The target is glutamate decarboxylase from Desulfitobacterium, possibly a single domain of it.

Target sequence: MWTVIYIAPNKAIAEKYKKALSEEGMLVQLRPIGSAHLGDHASVEILVPESEAEEAHEIITSYMGS

Starting antibody Fv, with heavy (H:) and light (L:) chains each numbered sequentially: VH: EVQLVQSGAEVKKPGESLKISCKGSGYTSDIYFIGWVRQMPGKGLEWMGIISPLKSRTRYSPSFQGQVTISADKSITTAYLQWSSLKASDTAMYYCARADDNGQFQYWGQGTLVTVSS VL: DIVMTQTPLSSPVTLGQPASISCRSSQSLSDGGGLTLLSWLQQRPGQPPRLLIYDVSNRFSGVPDRFSGSGAGTDFTLKISRVEAEDVGVYYCMQGFSGLYTFGGGTKVEIK

This is the structural model for those sequences.
């Protein structure tokens, strides 16, 4: 099961965090929230498999502190 | 073009160890996944596990946890599947496959036939 | 574990006629946002698997447009609009929704 671990404010931030998680070897999916006409400004859900959720959250928290 | 070339066929006896390889070429990114798939003679496909070579992060299917070891050497773009002690029931074709960072397995190796018999 | 059930097990088809293969999952692969890691693979006799369709309905590069995928939730379908001799083989659905991948049991397409 995929679970949301973070909601990024836009596509650019979401892709940055996806890259960080993927570099740690995680499968990562991005899901924009809301209307398609928001484009790159839409908030984006970041999802990982549920078994990875706790570690993924730790990775994102560490990345944000840098 | 992405290509996966697996090591050659193996004939082994029960109790012997074995390590087979999957060498990739044409990769454009260091972020990818390698999966291993078993196909027993005349049977369907069975997922064994997945590795992200960049950090050697592995996930095994429950049926294969503790039965095999998946590893990688990212410096030569090669993933491995190994047994410490083969059983006759390990006789099968083994495929490797490469996924992109979205988890889509787009490229498949030619397979390695492993035969384990006394 | 998500169990993938394919029907039919065997699909004999006359050349030029359509074929339809069903894959049903033991739980929904949709979470309402289009996040569905459902693929279709083709394995011709004596060959490795190859990717045909990814994310339910997207054809992989080089796959003829006679192959199409559809579905949502627990029910997914691969269609071949006009079966050709080269389409003989076993077709598998594959899901990645659980964070580990699983396959359907396969459907053999053959010319009758």
């Amino acid at each position: 099961m995929w679970t949301v671990i973070y909601i990024a404010p836009n596509k650019a931030i979401a892709e940055k965090y996806k890259k960080a998680l993927s570099e740690e070897g995680m499968l990562v999916q991005l899901r924009p929230i809301g209307s398609a006409h928001l484009g790159d400004h839409a908030s984006v859900e970041i999802l990982v498999p549920e078994s990875e959720a706790e570690e993924a959250h730790e990775i994102i928290t560490s990345y944000m502190g840098s | 073009e992405v290509q996966l070339v697996q090591s050659g066929a193996e004939v082994k006896k029960p109790g012997e160890s074995l390590k087979i390889s999957c060498k990739g070429s044409g990769y454009t990114s260091d972020i990818y996944f390698i999966g291993w798939v078993r196909q027993m003679p005349g049977k369907g496909l069975e997922w064994m596990g997945i590795i992200s070579p960049l950090k050697s992060r592995t996930r095994y299917s429950p049926s294969f946890q503790g039965q095999v070891t998946i590893s990688a050497d990212k410096s030569i773009t090669t993933a491995y599947l190994q047994w410490s002690s083969l059983k006759a029931s390990d006789t099968a074709m083994y495929y490797c496959a490469r996924a992109d960072d979205n988890g889509q397995f787009q490229y498949w190796g030619q397979g390695t036939l492993v035969t384990v018999s006394s | 574990d998500i169990v993938m059930t394919q029907t039919p097990l065997s699909s004999p088809v006359t050349l030029g006629q359509p074929a339809s293969i069903s894959c049903r999952s033991s739980q929904s692969l949709s979470d309402g946002g289009g996040l569905t890691l459902l693929s279709w693979l083709q394995q011709r006799p004596g060959q490795p698997p190859r990717l045909l369709i990814y994310d339910v309905s997207n054809r992989f590069s080089g796959v003829p447009d006679r192959f199409s995928g559809s579905g949502a939730g627990t029910d997914f379908t691969l269609k071949i609009s006009r079966v050709e001799a080269e389409d003989v083989g076993v077709y598998y659905c594959m899901q990645g929704f659980s964070g580990l991948y699983t396959f359907g049991g396969g459907t053999k397409v053959e010319i009758k």

All structures and binding changes here are computed predictions, not experimental observations.

## Step 1

What does H:K55L + L:G33L do to the starting design?

Prediction: Computed binding goes down sharply. H:Lys55 lay against target Glu24, and L:Gly33 grazed target Arg31. Losing a positive charge beside an acid may matter, but the variant has no reliable pose to confirm it.

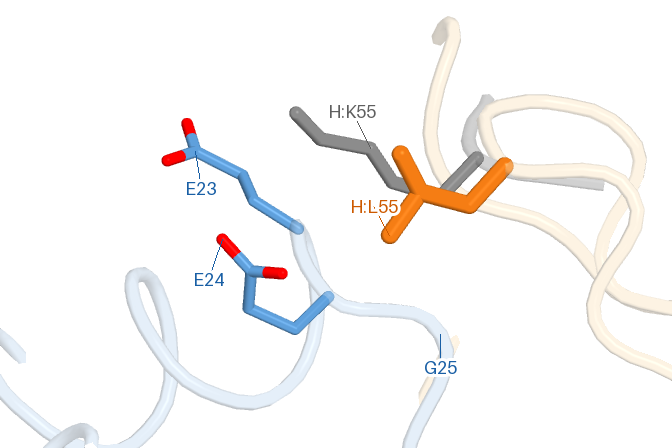
H:K55L near target Glu23, Glu24 and Gly25, with the old side chain gray, the new one orange and target residues blue. In every panel, a dashed line is a polar contact in that particular model; the text counts only contacts that most of the models share.

## Step 2

How does the starting design respond to H:I31K + L:S98M?

Prediction: The pair is expected to hurt. H:Ile31 rested on target Ser22 and Glu23, while L:Ser98 skimmed target Met1 and Pro49. Lysine may fit that helix less well than isoleucine, though the new contacts are uncertain.

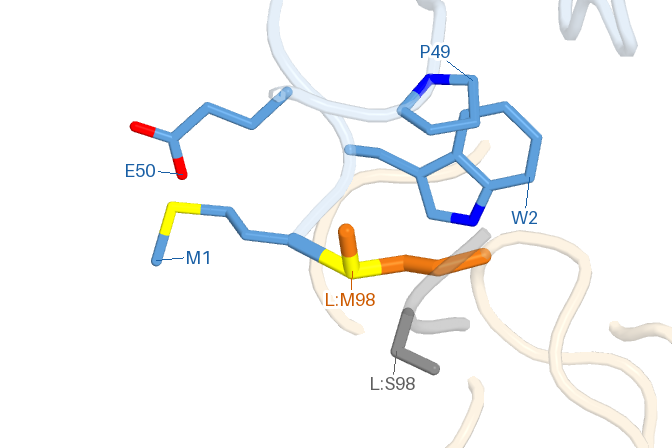
L:S98M with target Met1, Trp2, Pro49 and Glu50.

## Step 3

What follows from H:R57N + H:D101W?

Prediction: Computed binding falls steeply. H:Arg57 formed salt bridges with target Glu52 and Glu55, which neutral asparagine cannot replace. Tryptophan may also crowd target Lys18, Ser22 and Val28, which H:Asp101 brushed. Without a dependable pose, both explanations are inferences.

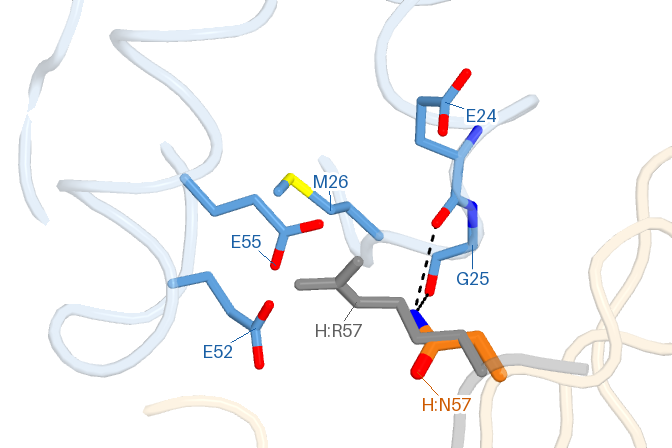
H:R57N with target Gly25, Met26, Glu52 and Glu55.

## Step 4

How does H:I31K + H:L54Y + H:N102W fare?

Prediction: These swaps are expected to hurt badly. H:Ile31 and H:Leu54 touched target Glu23, and H:Asn102 hydrogen-bonded to target Lys18 and Gln29. The larger replacements may not fit, but their placement is unresolved.

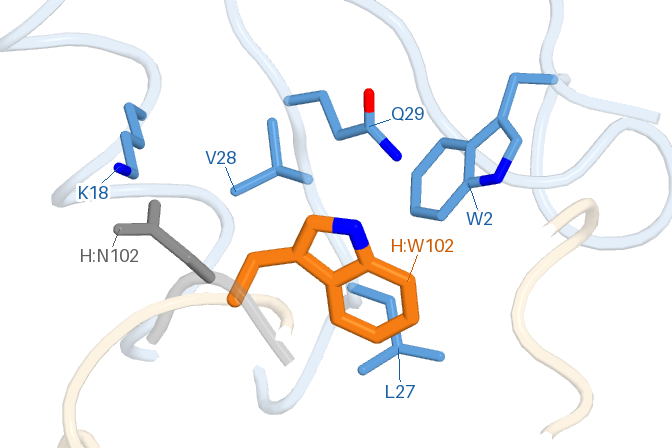
H:N102W with target Lys18, Val28 and Gln29.

## Step 5

What about H:S52L + L:G33A + L:L37T?

Prediction: Computed binding goes far down. Small H:Ser52 sat against target Gly25, where leucine may lack room; the two light-chain residues made only glancing contacts. No trustworthy pose emerges to show which swap matters.

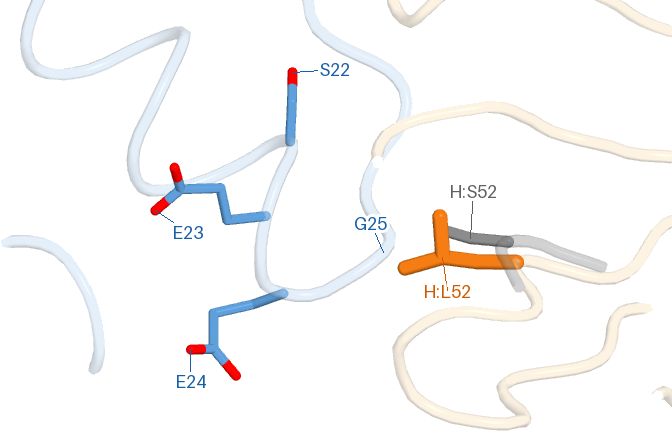
H:S52L with target Ser22 through Gly25.

## Step 6

What happens with H:G103L + L:F97Y?

Prediction: Computed binding goes up, and this becomes the current lead. H:Leu103 reaches target Trp2 and Leu27, plausibly burying nonpolar surface that glycine left open. L:Tyr97 still rests on target Met1 but loses phenylalanine's contacts with Trp2.

Elsewhere, H:Arg57 and H:Arg59 gain hydrogen bonds to the target backbone, while H:Arg57 loses its salt bridge to target Glu52. Neither swap can take sole credit.

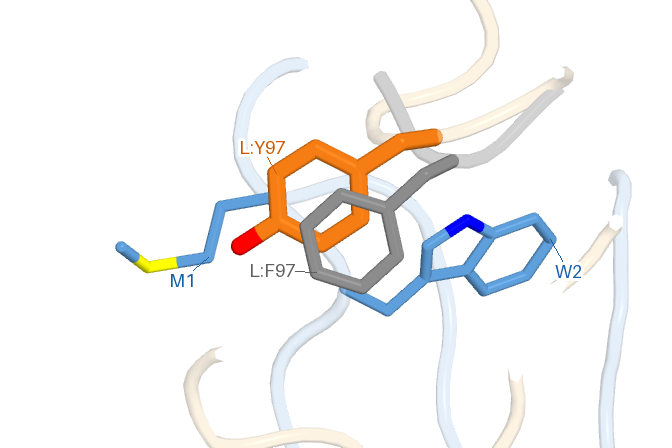
L:F97Y with target Met1 and Trp2.

## Step 7

How does H:F33W + L:S98I affect the current lead?

Prediction: The swaps are expected to help, and both carry forward. H:Trp33 covers target Gly25 as well as Met26 and Leu27. L:Ile98 gives up a hydrogen bond to target Met1 but extends its packing to Trp2 and Pro49. Broader nonpolar coverage may outweigh the contacts lost elsewhere.

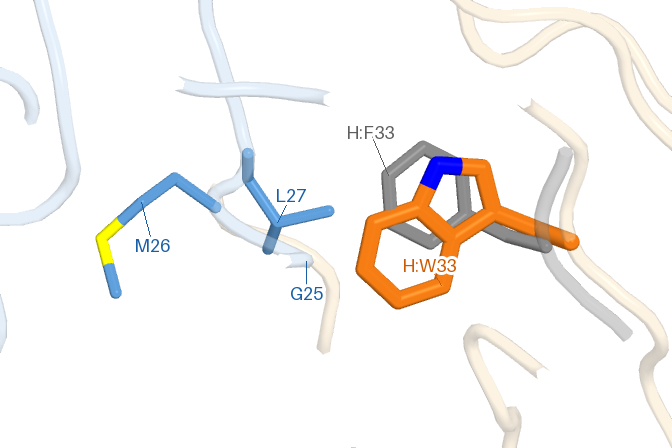
H:F33W with target Gly25, Met26 and Leu27.

## Step 8

What comes of L:L35F + L:G99T?

Prediction: Computed binding stays about level, so the current lead stands. L:Phe35 trades a backbone hydrogen bond to target Gln29 for packing against Gln29, Arg31 and Leu47. L:Thr99 finds no lasting partner. Gains and losses across the interface appear to cancel.

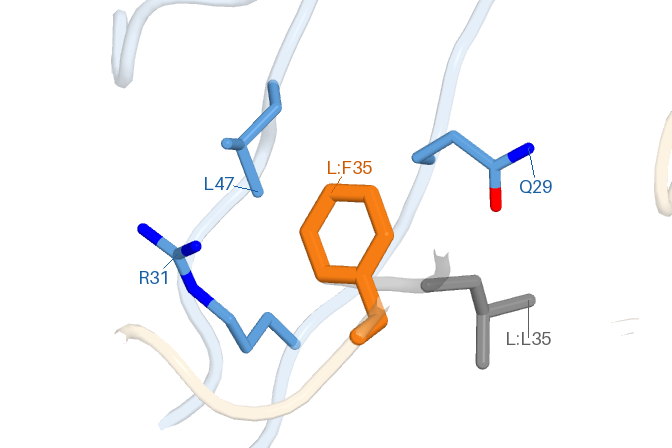
L:L35F with target Gln29, Arg31 and Leu47, the old binder overlaid on the new pose.

## Step 9

What is the effect of H:I31H + H:W33D?

Prediction: A large drop in computed binding follows, with no settled pose. Aspartate replaces the ring covering target Gly25, Met26 and Leu27 with a small charged group, probably a poor match for that nonpolar patch. Replacing H:Ile31 against the target helix may contribute.

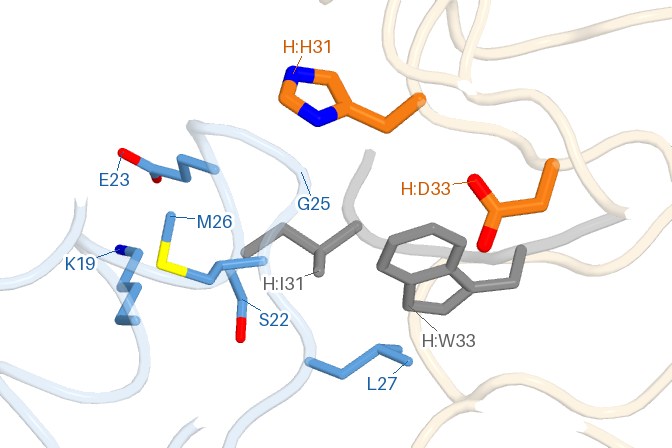
H:I31H + H:W33D with target Ser22, Glu23, Met26 and Leu27.

## Step 10

How does H:P53M + L:G34D compare?

Prediction: Computed binding is essentially unchanged, and neither swap is kept. H:Met53, like the proline, has no stable target contact. L:Asp34 adds a backbone hydrogen bond with target Leu30 and leans on Pro32, without evident net benefit.

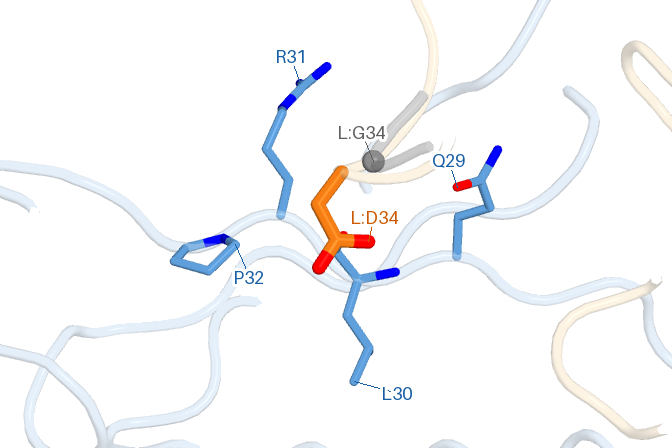
L:G34D with target Gln29 through Pro32.

## Step 11

Where does H:R59N + H:L103M + L:D31V take the design?

Prediction: Computed binding goes down heavily. H:Asn59 still touches target Leu27 but loses arginine's bonds to Gly25 and Glu52, perhaps for lack of reach. H:Met103 stays on target Leu27, and L:Val31 meets target Arg31. The pose also shifts, costing contacts at L:Leu35 and L:Tyr97, so the cause may be shared.

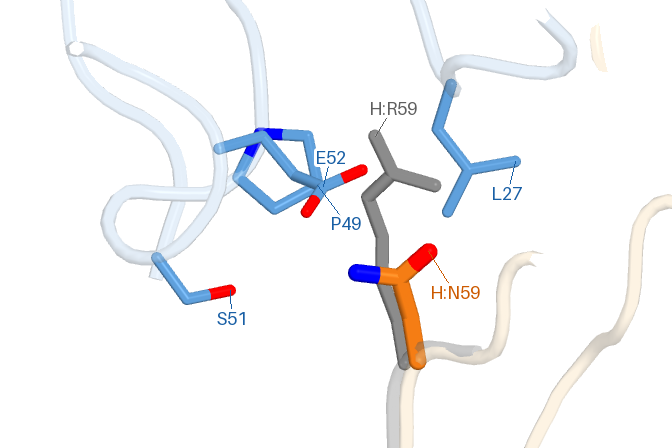
H:R59N with target Leu27, Pro49 and Glu52, the old binder overlaid on the new pose.

## Step 12

What does H:I31Y + H:W33F + L:G33W bring?

Prediction: The trio is expected to hurt greatly, and cannot be placed reliably. H:Phe33 was tolerated earlier, so suspicion falls more on added bulk: H:Tyr31 by target Ser22 and Glu23, or L:Trp33 by target Trp2, Gln29 and Arg31.

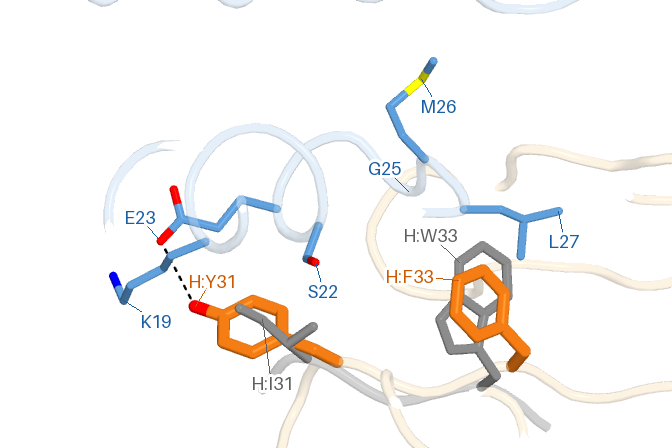
H:I31Y + H:W33F with target Ser22, Glu23, Met26 and Leu27.

## Step 13

How does H:D101E + H:N102Y turn out?

Prediction: Computed binding goes down. H:Asp101 pressed against target Lys18 and H:Asn102 hydrogen-bonded to it, whereas both replacements hardly touch it. Glutamate keeps the charge, which suggests that geometry matters here.

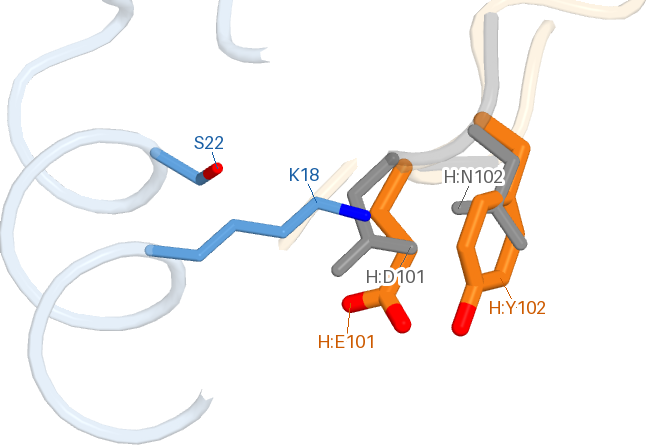
H:D101E + H:N102Y with target Lys18 and Ser22.

## Step 14

What results from H:R59Y + L:L35F + L:G96Y?

Prediction: Computed binding rises, making this the current lead. H:Tyr59 hydrogen-bonds to target Glu52 and the Leu27 backbone while packing against both residues and Pro49. A ring with a polar tip may thus compensate for the lost salt bridge.

L:Phe35 exchanges a backbone bond to target Gln29 for contact with Pro32, and L:Tyr96 grazes target Trp2 and Gln29. The whole pose shifts, so the gain belongs to the combination.

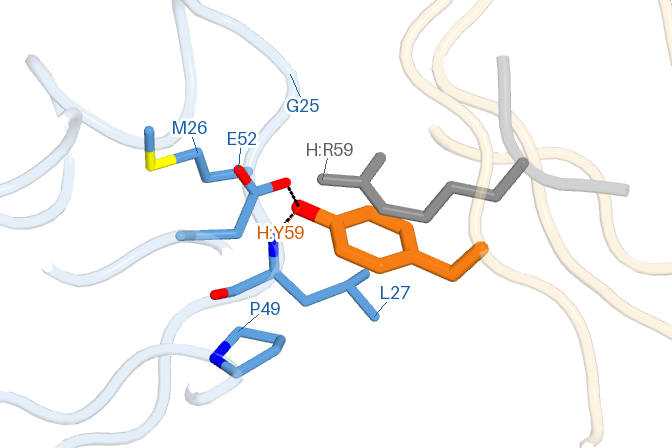
H:R59Y with target Leu27, Pro49 and Glu52.

## Step 15

What about H:Q104Y + L:I98S + L:G99T?

Prediction: Together they are expected to help, and all join the current lead. H:Tyr104 makes no steady contact, L:Ser98 skims target Trp2, and L:Thr99 keeps a backbone hydrogen bond to it, just as their predecessors did. H:Leu103 newly touches target Gln29, but the contacts otherwise leave the gain unexplained.

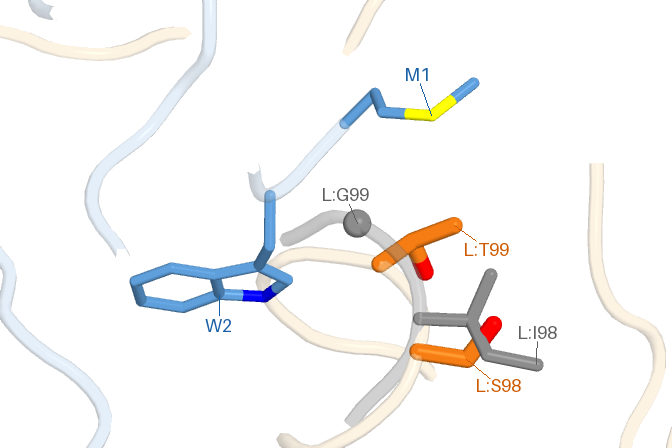
L:I98S + L:G99T with target Met1 and Trp2.

## Step 16

What does L:G34D + L:F60A do?

Prediction: Computed binding holds roughly steady, and the current lead stays. Neither original residue had a lasting target contact; L:Asp34 now just brushes target Ala36, and L:Ala60 remains unengaged.

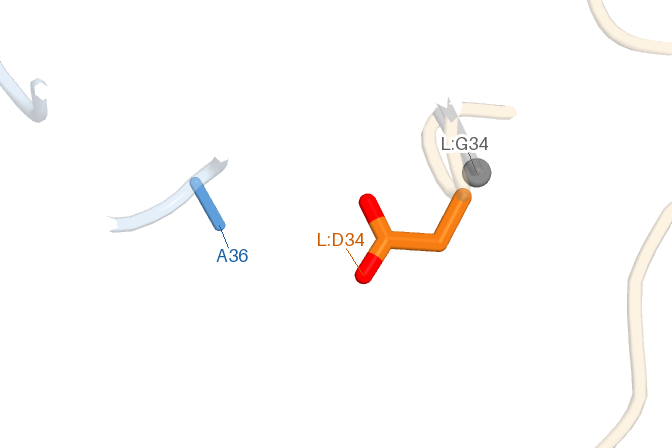
L:G34D with target Ala36.

## What the target wants

The best design comes from step 15, with computed binding far above the start. It carries H:F33W + H:R59Y + H:G103L + H:Q104Y + L:L35F + L:G96Y + L:F97Y + L:G99T.

Final sequence: VH: EVQLVQSGAEVKKPGESLKISCKGSGYTSDIYWIGWVRQMPGKGLEWMGIISPLKSRTYYSPSFQGQVTISADKSITTAYLQWSSLKASDTAMYYCARADDNLYFQYWGQGTLVTVSS VL: DIVMTQTPLSSPVTLGQPASISCRSSQSLSDGGGFTLLSWLQQRPGQPPRLLIYDVSNRFSGVPDRFSGSGAGTDFTLKISRVEAEDVGVYYCMQYYSTLYTFGGGTKVEIK

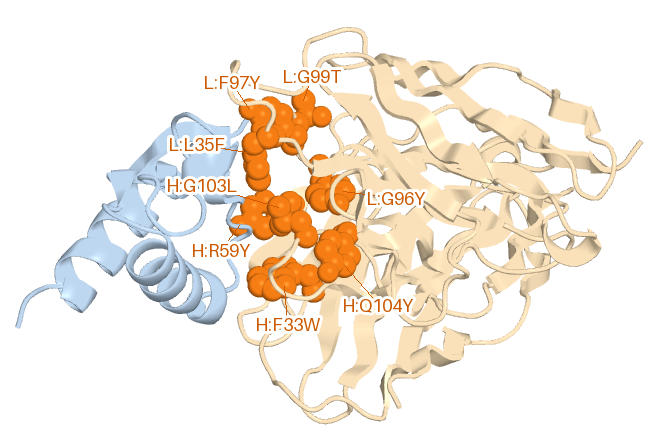
The final complex, with the target pale blue, the binder pale orange and side chains that differ from the start as orange spheres.

The predictions favor nonpolar cover around target Leu27, supplied by H:Trp33, H:Ile50, H:Tyr59, H:Leu103 and L:Leu100, with both leucines also reaching target Trp2. The two aromatic side chains add hydrogen bonds to the target backbone.

Beside this patch, they favor positive charges: H:Lys55 for target Glu24, and H:Arg57 for target Glu52 and Glu55. Aromatic L:Phe35 and L:Tyr97 line the target stretch from Gln29 to Pro32, and the backbone of L:Thr99 bonds to target Trp2.

They also favor keeping H:Ile31 against the target helix, H:Ser52 small, and H:Asp101 and H:Asn102 short and polar. Avoid adding bulk at those sites, removing the two positive charges, putting an acid in place of H:Trp33 or shortening H:Tyr59 to asparagine. Each caution is an inference from swaps made in combination.